Designing a nanobody against arsenate reductase

A glutamate on a helix of bacterial arsenate reductase stands out at the site considered here, a charged residue beside a patch of proline, leucine and alanine. The binder is a nanobody with three binding loops, CDR1 to CDR3. Every structure and every change in binding described here is computed, and none has been measured at the bench.

Target sequence: MSVTLYHNPACGTSRNVLAMIRAAGIEPVVVEYLKTPPTRAELDGLAARLVVPVRDLLRVRGTPYAELGLDDPALTDGQILDAIAAHPVLLNRPVVMTDQAARPCRPKEILFEILPQARPATP

Starting nanobody: EVQLVESGGGVVQPGGSLRLSCAASGFTLSNYNMYWYRQAAGIERELIASILFLGRTKYVDSVKGRFTISRDNSENTMYLQMNSLRAEDTGLYYCAKEEFIYDEFRDGFTSELYWGQGTLVTVSS

Co-folded model of the target and the binder:
């Protein structure tokens, strides 16, 4: 089983999700997407695994979301992925991808929906 | 390397037409907000037309109905079709690419323009 984390070390939620994956005994492939931006082809692979709409990959706060006109409800998935490839800051981090599923994990507990082994044991 | 190369300027009579081109390299033009500016002698550069990432266009009032901004993704080129030209349209025409610069520490961004070198349009009888 492989786990990929699209990660921003400056983001608290992203650091928390990384720690949760590691606490489950998994070493993820860590992609610092602002330093090594995903290609459109890599984003297509991510989108194929998404368990949520592609639009959920878009981050609003602190990004040029409004300046690029991305609030348009008629956007296609392809237009959204093109925007993220060109403007990686738009990626709604952290994003976790397994072989079977992917999604943004905000808040961090959403991780458990696609990686149940990360769930802490009930006290 | 990002480059913007304008062409198509020249001398034309009032009422005439010109088509300007902005050939882009080093980036996919259609994934960015793009602009045409012009600069008449003694005046600051003026935004005249915009084509946004999703294709929405905007114009200043002085050129509405006369100028049309467009792009051709297969040629990675933006155009400005200028009709019904007037003497006051004389100037140096620039294309510009909007750059968003992310500030990770402030979790925000700023915007800057990357400019071409310009193409001269002269409208005179």
């Amino acid at each position: 089983m492989s786990v990929t984390l699209y990660h921003n070390p400056a983001c608290g939620t992203s650091r928390n999700v990384l720690a949760m994956i590691r606490a489950a005994g998994i070493e993820p492939v860590v992609v610092e997407y602002l330093k090594t931006p995903p290609t459109r082809a890599e984003l297509d692979g991510l989108a194929a695994r998404l368990v949520v709409p592609v639009r959920d990959l878009l981050r609003v706060r602190g990004t040029p979301y409004a300046e690029l006109g991305l609030d348009d409800p008629a956007l296609t998935d392809g237009q959204i992925l093109d925007a993220i490839a060109a403007h990686p800051v738009l990626l709604n981090r952290p994003v976790v991808m397994t072989d079977q599923a992917a999604r943004p994990c905000r808040p961090k507990e959403i991780l458990f929906e696609i990686l149940p082994q990360a769930r802490p044991a009930t006290p | 390397e990002v480059q913007l190369v304008e062409s198509g300027g020249g001398v034309v009579q009032p009422g005439g037409s010109l088509r300007l081109s902005c050939a882009a390299s080093g980036f996919t033009l259609s994934n960015y907000n793009m602009y045409w500016y012009r600069q008449a002698a003694g005046i600051e550069r003026e935004l005249i037309a915009s084509i946004l990432f999703l294709g929405r266009t905007k114009y200043v009032d002085s050129v509405k109905g006369r100028f049309t901004i467009s792009r051709d993704n297969s040629e990675n080129t933006m155009y400005l079709q200028m009709n019904s030209l007037r003497a006051e349209d004389t100037g140096l025409y620039y294309c510009a690419k909007e750059e968003f610069i992310y500030d990770e520490f402030r979790d925000g961004f700023t915007s800057e323009l990357y400019w071409g070198q310009g193409t001269l349009v002269t409208v005179s009888s």

Numbering runs sequentially along each chain and follows no antibody scheme. Residues belong to the binder unless marked as the target's. Each design is made from, and compared with, the best so far, called the incumbent.

The first design is Phe53Met/Leu54Phe, in CDR2. Phe53 rests against target Leu68, Leu70 and Ala83, and Leu54 against target Gly69 and Leu75. In your opinion, does the pair push predicted affinity up or down?

Prediction: Up, and this design becomes the incumbent. Met53 meets target Leu68, Asp82 and Ala83, while Phe54 covers target Leu70, Leu75, Gln79 and Ala83. A flexible methionine may leave room for the neighbouring ring to fill this nonpolar patch, though neither substitution is tested alone.

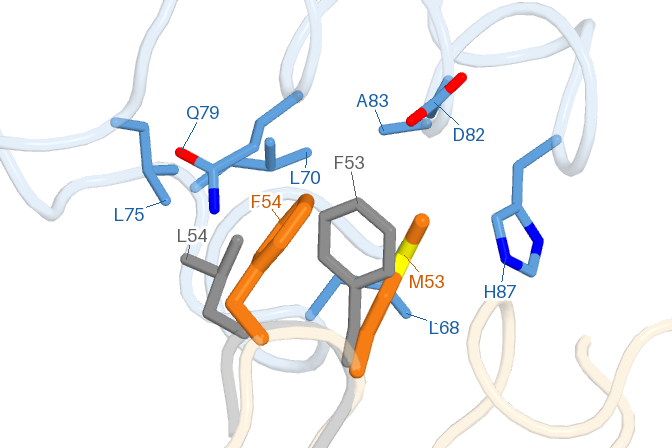
Phe53Met/Leu54Phe near target Leu68, Leu70, Leu75 and Ala83, with old side chains gray, new ones orange and target residues blue. Throughout, dashed lines are the polar contacts of just the one model drawn; some don't hold up in repeat predictions, and the text doesn't count them.

Asn31, in CDR1, touches target Ala86 and has a backbone hydrogen bond to target His87. Asp107, in CDR3, forms salt bridges with target Arg59 and Arg61. Is Asn31Asp/Asp107Glu expected to be deleterious to binding?

Prediction: No, it is about neutral, and the incumbent stays. Asp31 keeps both contacts, as one might expect when the hydrogen bond uses the backbone. Glu107 pairs only with target Arg59, suggesting that the other bridge adds little.

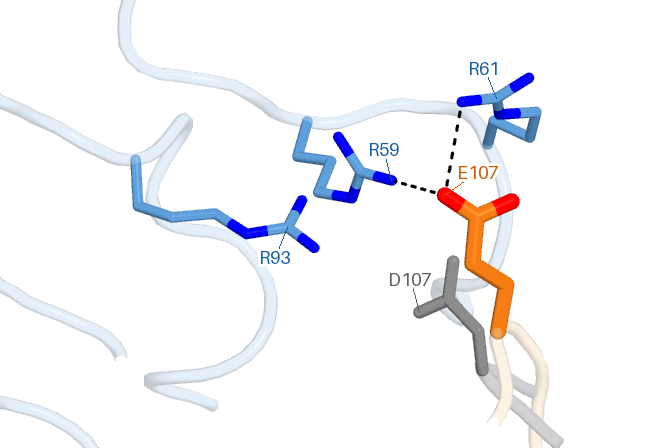
Asp107Glu with target Arg59, Arg61 and Arg93.

Asn33 hydrogen-bonds to the backbone of target Glu67, and Met53 lies against target Leu68, Asp82 and Ala83. Following Asn33Tyr/Met53Trp, how does modelled binding compare with the incumbent's?

Prediction: It is far worse, and the design is dropped. The nanobody cannot be placed reliably, so there are no new contacts to read. One or both large rings may be too bulky for the space.

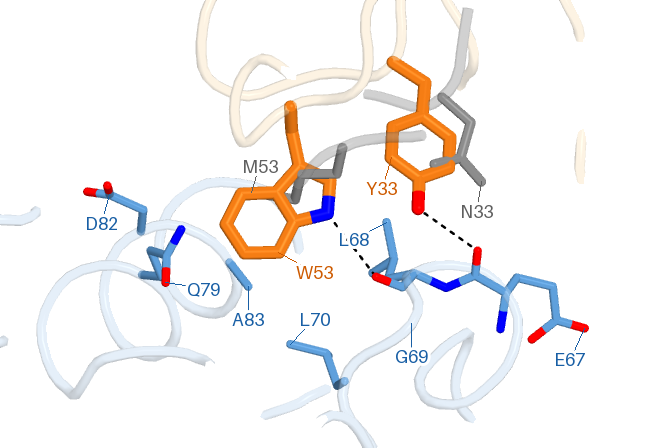
Asn33Tyr/Met53Trp with target Glu67, Leu68, Asp82 and Ala83.

Phe109, in CDR3, lies across target Gly62, Thr63, Pro64 and Glu67, while Asn31 meets target Ala86 and His87. Is complex formation predicted to be favoured or disfavoured by Asn31Thr/Phe109Trp?

Prediction: Disfavoured, so the incumbent stands. Thr31 preserves the old contacts. Trp109 gains a hydrogen bond to the backbone of target Thr63 but leaves target Gly62. The larger ring may fit less well, although the threonine could also be responsible.

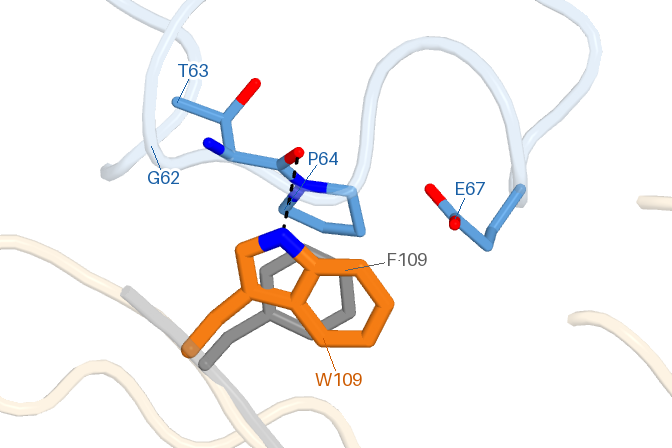
Phe109Trp with target Gly62, Thr63, Pro64 and Glu67.

Neither Leu52 in CDR2 nor Arg106 in CDR3 has a lasting contact with the target. Suppose you could order Leu52Phe/Arg106Asp: would you expect it to bind better or worse than the incumbent?

Prediction: About the same, and it is not kept. Phe52 only grazes target Glu67. Asp106 hydrogen-bonds to target Asn8 and Arg59 and forms salt bridges with target Arg59 and Arg93. However, Asp107 loses its bridge to target Arg59, so one acid may largely be replacing another.

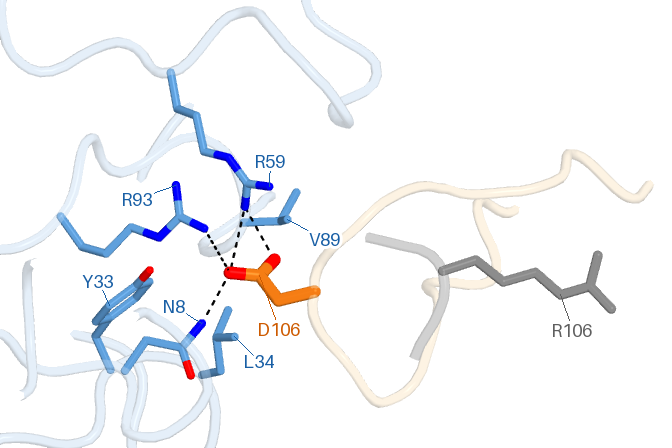
Arg106Asp near target Asn8, Arg59 and Arg93, with the old binder laid onto the new pose.

Asn31Asp/Arg106Asp changes the asparagine beside target Ala86 and His87, along with the arginine that has no regular partner. Do you think predicted affinity goes up or down?

Prediction: Neither, it seems, and the incumbent remains. Asp31 behaves as the asparagine does. Asp106 touches target Leu34 and bonds through its backbone to target Arg59, but forms no salt bridges here, which suggests that the charge alone does not secure them.

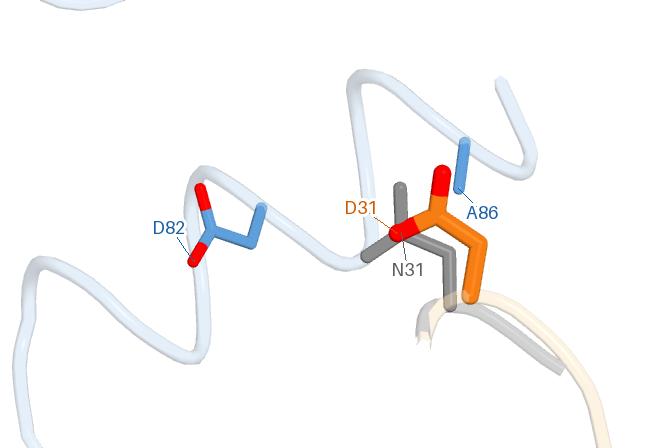
Asn31Asp with target Asp82 and Ala86.

Asn33 bonds to the backbone of target Glu67, whereas Leu52, Arg106 and Glu112 have no persistent target contacts. Is Asn33Thr/Leu52Phe/Arg106Asp/Glu112Pro deleterious to computed binding?

Prediction: No, it is advantageous, and all four substitutions enter the incumbent. Thr33 keeps the hydrogen bond, and Phe52 settles onto target Glu67, Leu68 and Gly69. Asp106 engages target Asn8, Arg59 and Arg93, and Arg56 gains a salt bridge to target Asp71. Since Leu52Phe/Arg106Asp is neutral by itself, Thr33 or Pro112 probably helps. The proline stays clear of the target but might stiffen CDR3.

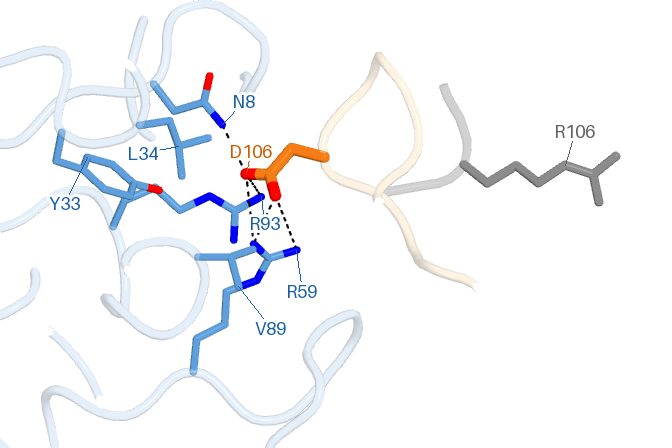
Arg106Asp among target Asn8, Leu34, Arg59 and Arg93, with the old binder superimposed on the new pose.

Consider Asn31Leu/Thr33Asn/Phe52Thr/Gly108Asn. Asn31 meets target Ala86 and His87, Thr33 bonds to target Glu67, Phe52 covers target Glu67 to Gly69, and Gly108 brushes target Gly62. How does predicted binding compare with the incumbent's?

Prediction: It is far worse, and nothing is carried forward. Positions 31, 33 and 108 keep their contacts, but Thr52 no longer holds the target, and Phe54 loses target Asp82 and Ala83. Removing the ring at 52 may loosen CDR2, though the four changes cannot be separated.

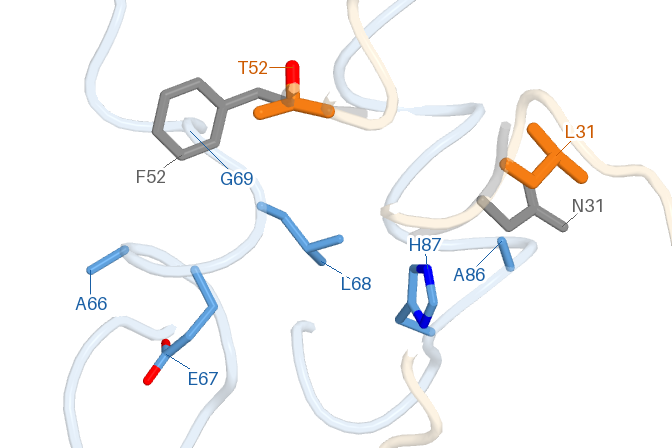
Asn31Leu and Phe52Thr with target Glu67, Leu68, Ala86 and His87.

In CDR3, Phe100 sits among target Pro64, Glu67, Leu68 and His87, and Tyr102 leans on target Pro64 and Val89. Is complex formation expected to be favoured or disfavoured by Phe100Ile/Tyr102Glu?

Prediction: Strongly disfavoured, and the incumbent holds. Ile100 reaches only target Pro64, and Glu102 only target Val89. The two rings probably cover this largely nonpolar surface in a way that a shorter branched chain and an acid cannot.

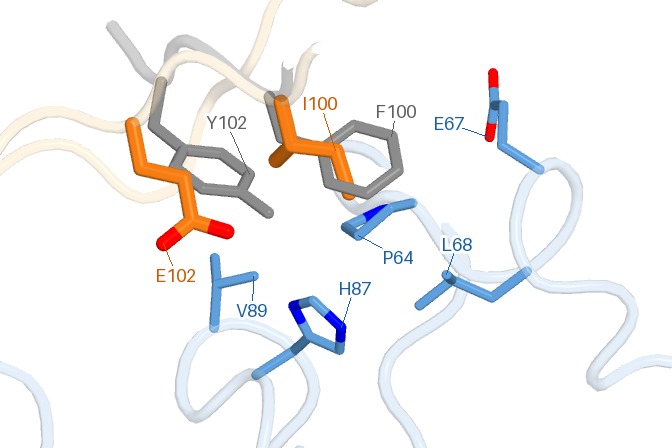
Phe100Ile/Tyr102Glu with target Pro64, Leu68, His87 and Val89.

Thr33 bonds to target Glu67, and Phe52 lies over target Glu67 to Gly69. Ile101 has no stable contact, and Gly108 skims target Gly62. If you ordered Thr33Asn/Phe52Leu/Ile101Glu/Gly108Asn, should you expect better or worse binding?

Prediction: Worse, so it is set aside. Contacts at 33, 101 and 108 are unchanged, but Leu52 falls away from the target and Arg56 loses its bridge to target Asp71. This again suggests, without isolating it, that Phe52 helps seat CDR2.

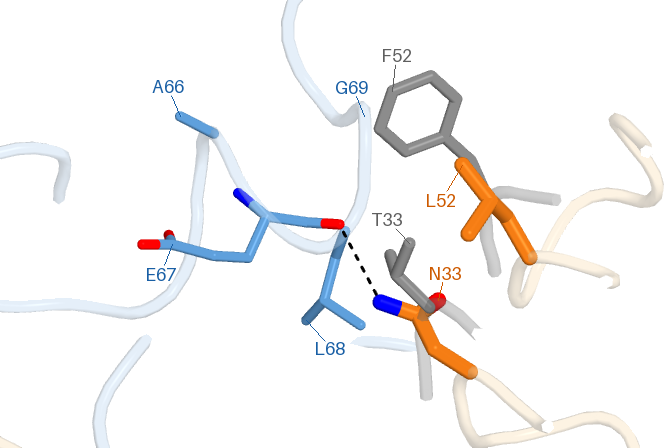
Phe52Leu and Thr33Asn with target Ala66, Glu67, Leu68 and Gly69.

Met53 touches target Leu68, Ala83 and His87, and Phe54 spans target Leu70, Leu75, Gln79, Asp82 and Ala83. Phe100 lies between target Pro64 and His87, and Phe105 just reaches target Ala10. Which way would you say Met53Val/Phe54Leu/Phe100Gly/Phe105Pro moves predicted affinity?

Prediction: Far down, leaving the incumbent in place. No dependable model of the complex emerges. Shrinking three interface side chains probably removes much of the nonpolar contact, and the glycine and proline may also reshape CDR3.

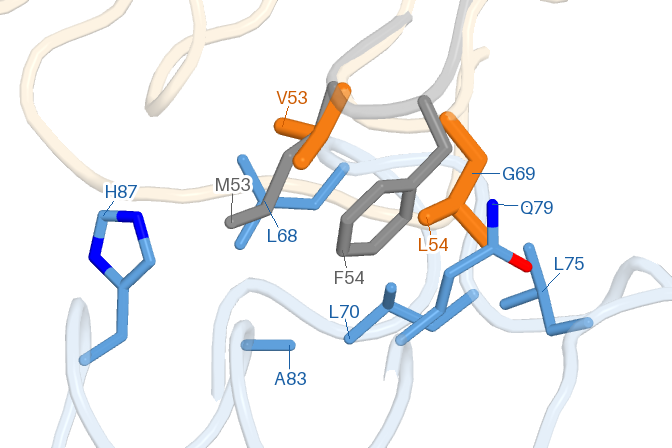
Met53Val and Phe54Leu near target Leu68, Leu70, Leu75 and Ala83, with the variant laid onto the earlier pose.

Met53 and Phe100 both touch target Leu68 and His87, Phe105 grazes target Ala10, and Phe109 covers target Gly62 to Pro64 as well as target Glu67. Is Met53Leu/Phe100Ile/Phe105Trp/Phe109Tyr predicted to be deleterious?

Prediction: Yes, severely, and it is discarded. Tyr109 adds hydrogen bonds to target Thr63 and Glu67, and Trp105 remains marginal. However, Leu53 loses target His87, Ile100 loses target Glu67, and Phe54 loses target Leu70. The new polar bonds apparently cannot offset the poorer packing.

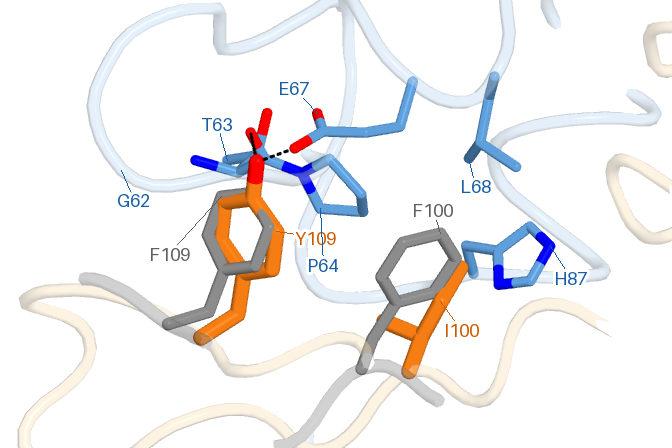
Phe109Tyr and Phe100Ile with target Thr63, Pro64, Glu67 and His87.

Phe54Leu/Asp106Arg restores two starting residues. Phe54 occupies the patch around target Leu70, Leu75 and Ala83, and Asp106 pairs with target Asn8, Arg59 and Arg93. How does computed binding compare with the incumbent's?

Prediction: It is far worse, so the incumbent stays. Leu54 retains only target Leu75 and Gln79. Arg106 finds no lasting partner, although Asp107 recovers its bridge to target Arg59. Likely causes are a smaller nonpolar footprint and a positive charge near two target arginines.

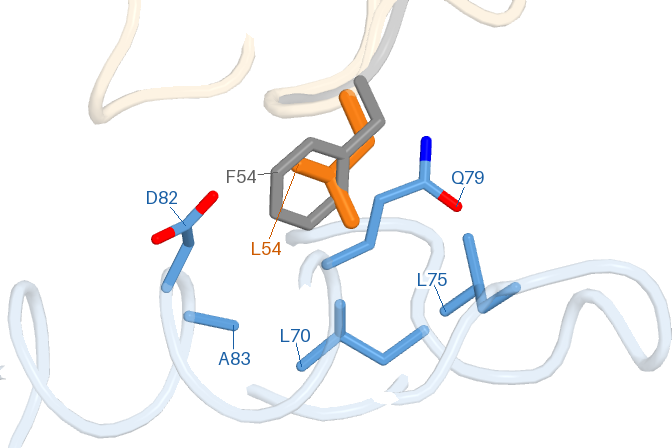
Phe54Leu with target Leu70, Leu75, Gln79, Asp82 and Ala83.

Thr33 and Phe52 both meet target Glu67, Met53 rests on target Leu68, Ala83 and His87, and Phe54 covers the patch around target Leu75. Does Thr33Asn/Phe52Lys/Met53Phe/Phe54Leu favour or disfavour the modelled complex?

Prediction: It strongly disfavours it and is not adopted. The nanobody's placement is too uncertain to assign contacts. Three of these residues are compatible with a defined interface in the starting design, which casts suspicion on the charged Lys52, but undoing the earlier changes may contribute too.

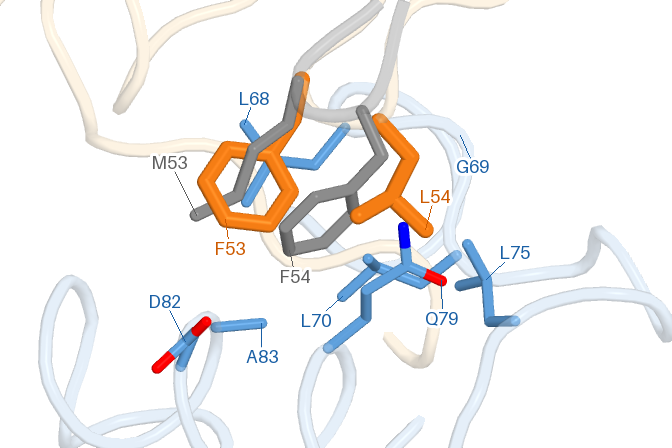
Met53Phe and Phe54Leu near target Leu68, Leu70, Leu75 and Ala83, with the variant superimposed on the earlier pose.

Thr33Asn/Phe52Leu/Phe54Leu/Asp106Arg replaces two residues at target Glu67, the ring over target Leu70 and Leu75, and the acid at target Arg59 and Arg93. Before placing an order, would you predict better or worse binding?

Prediction: Worse, and the incumbent is retained. Asn33 keeps its hydrogen bond, but Leu52 hardly reaches target Glu67, Leu54 holds only target Leu70 and Leu75, and Arg106 disengages. The drop is smaller than with Phe54Leu/Asp106Arg alone, which the contacts do not explain.

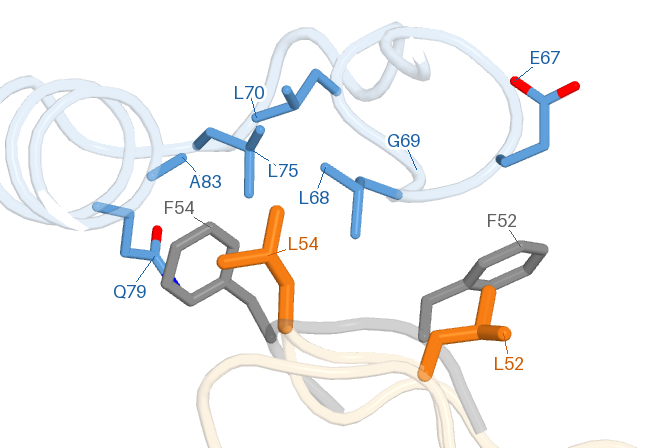
Phe54Leu and Phe52Leu with target Glu67, Leu68, Leu70 and Leu75.

Phe54 lies on the patch around target Leu70, Leu75 and Ala83, and Phe100 on target Pro64, Glu67, Leu68 and His87. In your view, does Phe54Gln/Phe100Thr raise or lower predicted affinity?

Prediction: It lowers it greatly, and the design is dropped. No trustworthy binding arrangement is found. Polar side chains are probably poor replacements for rings on these leucine-bearing surfaces, though the share of each is unknown.

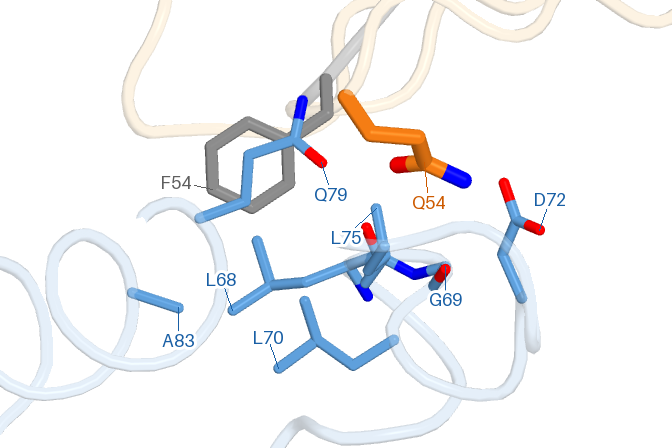
Phe54Gln near target Leu70, Leu75, Gln79 and Ala83, with the variant laid onto the earlier pose.

Asn31 contacts target Ala86 and His87, and Tyr102 contacts target Pro64 and Val89. Is Asn31Ser/Tyr102Ala deleterious to modelled binding?

Prediction: Yes, and the incumbent stands. Ser31 keeps the backbone hydrogen bond but loses target Ala86, Ala102 makes no sustained contact, and Met53 slips off target His87. Both new side chains appear too short to reach the old packing partners.

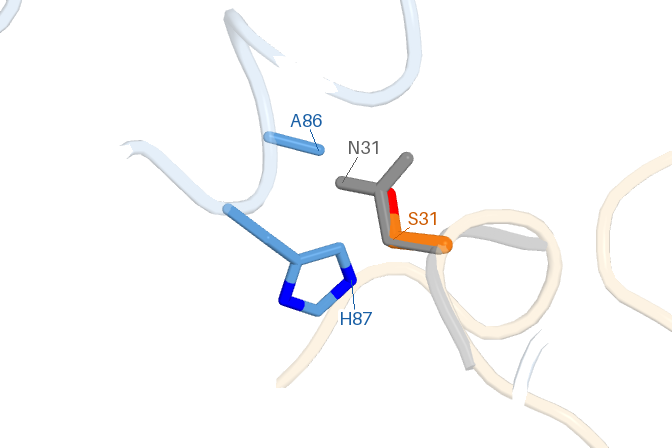
Asn31Ser with target Ala86 and His87.

In CDR3, Glu98 lies against target Glu67, while Asp103 has no regular target partner. Following Glu98Leu/Asp103Asn, how does predicted binding compare with the incumbent's?

Prediction: It is better, and this design becomes the incumbent. Leu98 still touches target Glu67, and Asn103 still has no partner, so the contacts alone do not explain the gain. Removing an acid beside the target's glutamate plausibly relieves repulsion, but both substitutions remove a negative charge and either may matter.

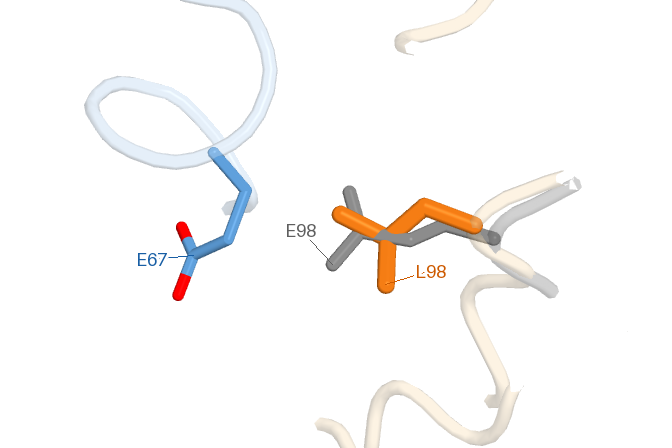
Glu98Leu with target Glu67.

That design is the best overall. It carries Asn33Thr/Leu52Phe/Phe53Met/Leu54Phe/Glu98Leu/Asp103Asn/Arg106Asp/Glu112Pro, has a confidently modelled interface, and is predicted to bind far better than the starting nanobody.

Final nanobody: EVQLVESGGGVVQPGGSLRLSCAASGFTLSNYTMYWYRQAAGIERELIASIFMFGRTKYVDSVKGRFTISRDNSENTMYLQMNSLRAEDTGLYYCAKLEFIYNEFDDGFTSPLYWGQGTLVTVSS

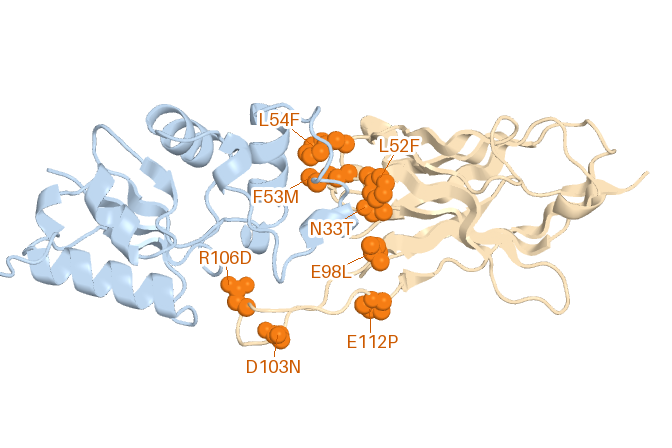
The whole final complex, with the target pale blue, the binder pale orange and side chains that differ from the start as orange spheres.

The predictions favour broad nonpolar packing around target Glu67 and Leu68. In CDR2, this means Phe52 over target Glu67 to Gly69, a flexible Met53, and Phe54 on target Leu70, Leu75 and Ala83. In CDR3, it means the rings of Phe100, Tyr102 and Phe109 gathered around target Pro64.

Around that core, they favour a small hydrogen-bonding residue at 33, an uncharged residue at 98, and an acid at 106 facing target Arg59 and Arg93, although that acid brings no gain in the absence of Thr33 and Pro112. Arg56 pairs with target Asp71, and position 31 accepts asparagine or aspartate.

The predictions argue against making the interface rings smaller or replacing them with polar chains, against extra bulk at 33, 53 or 109, and against trading packing for hydrogen bonds. Because every design changes several residues, these preferences hold most firmly for the combinations tried.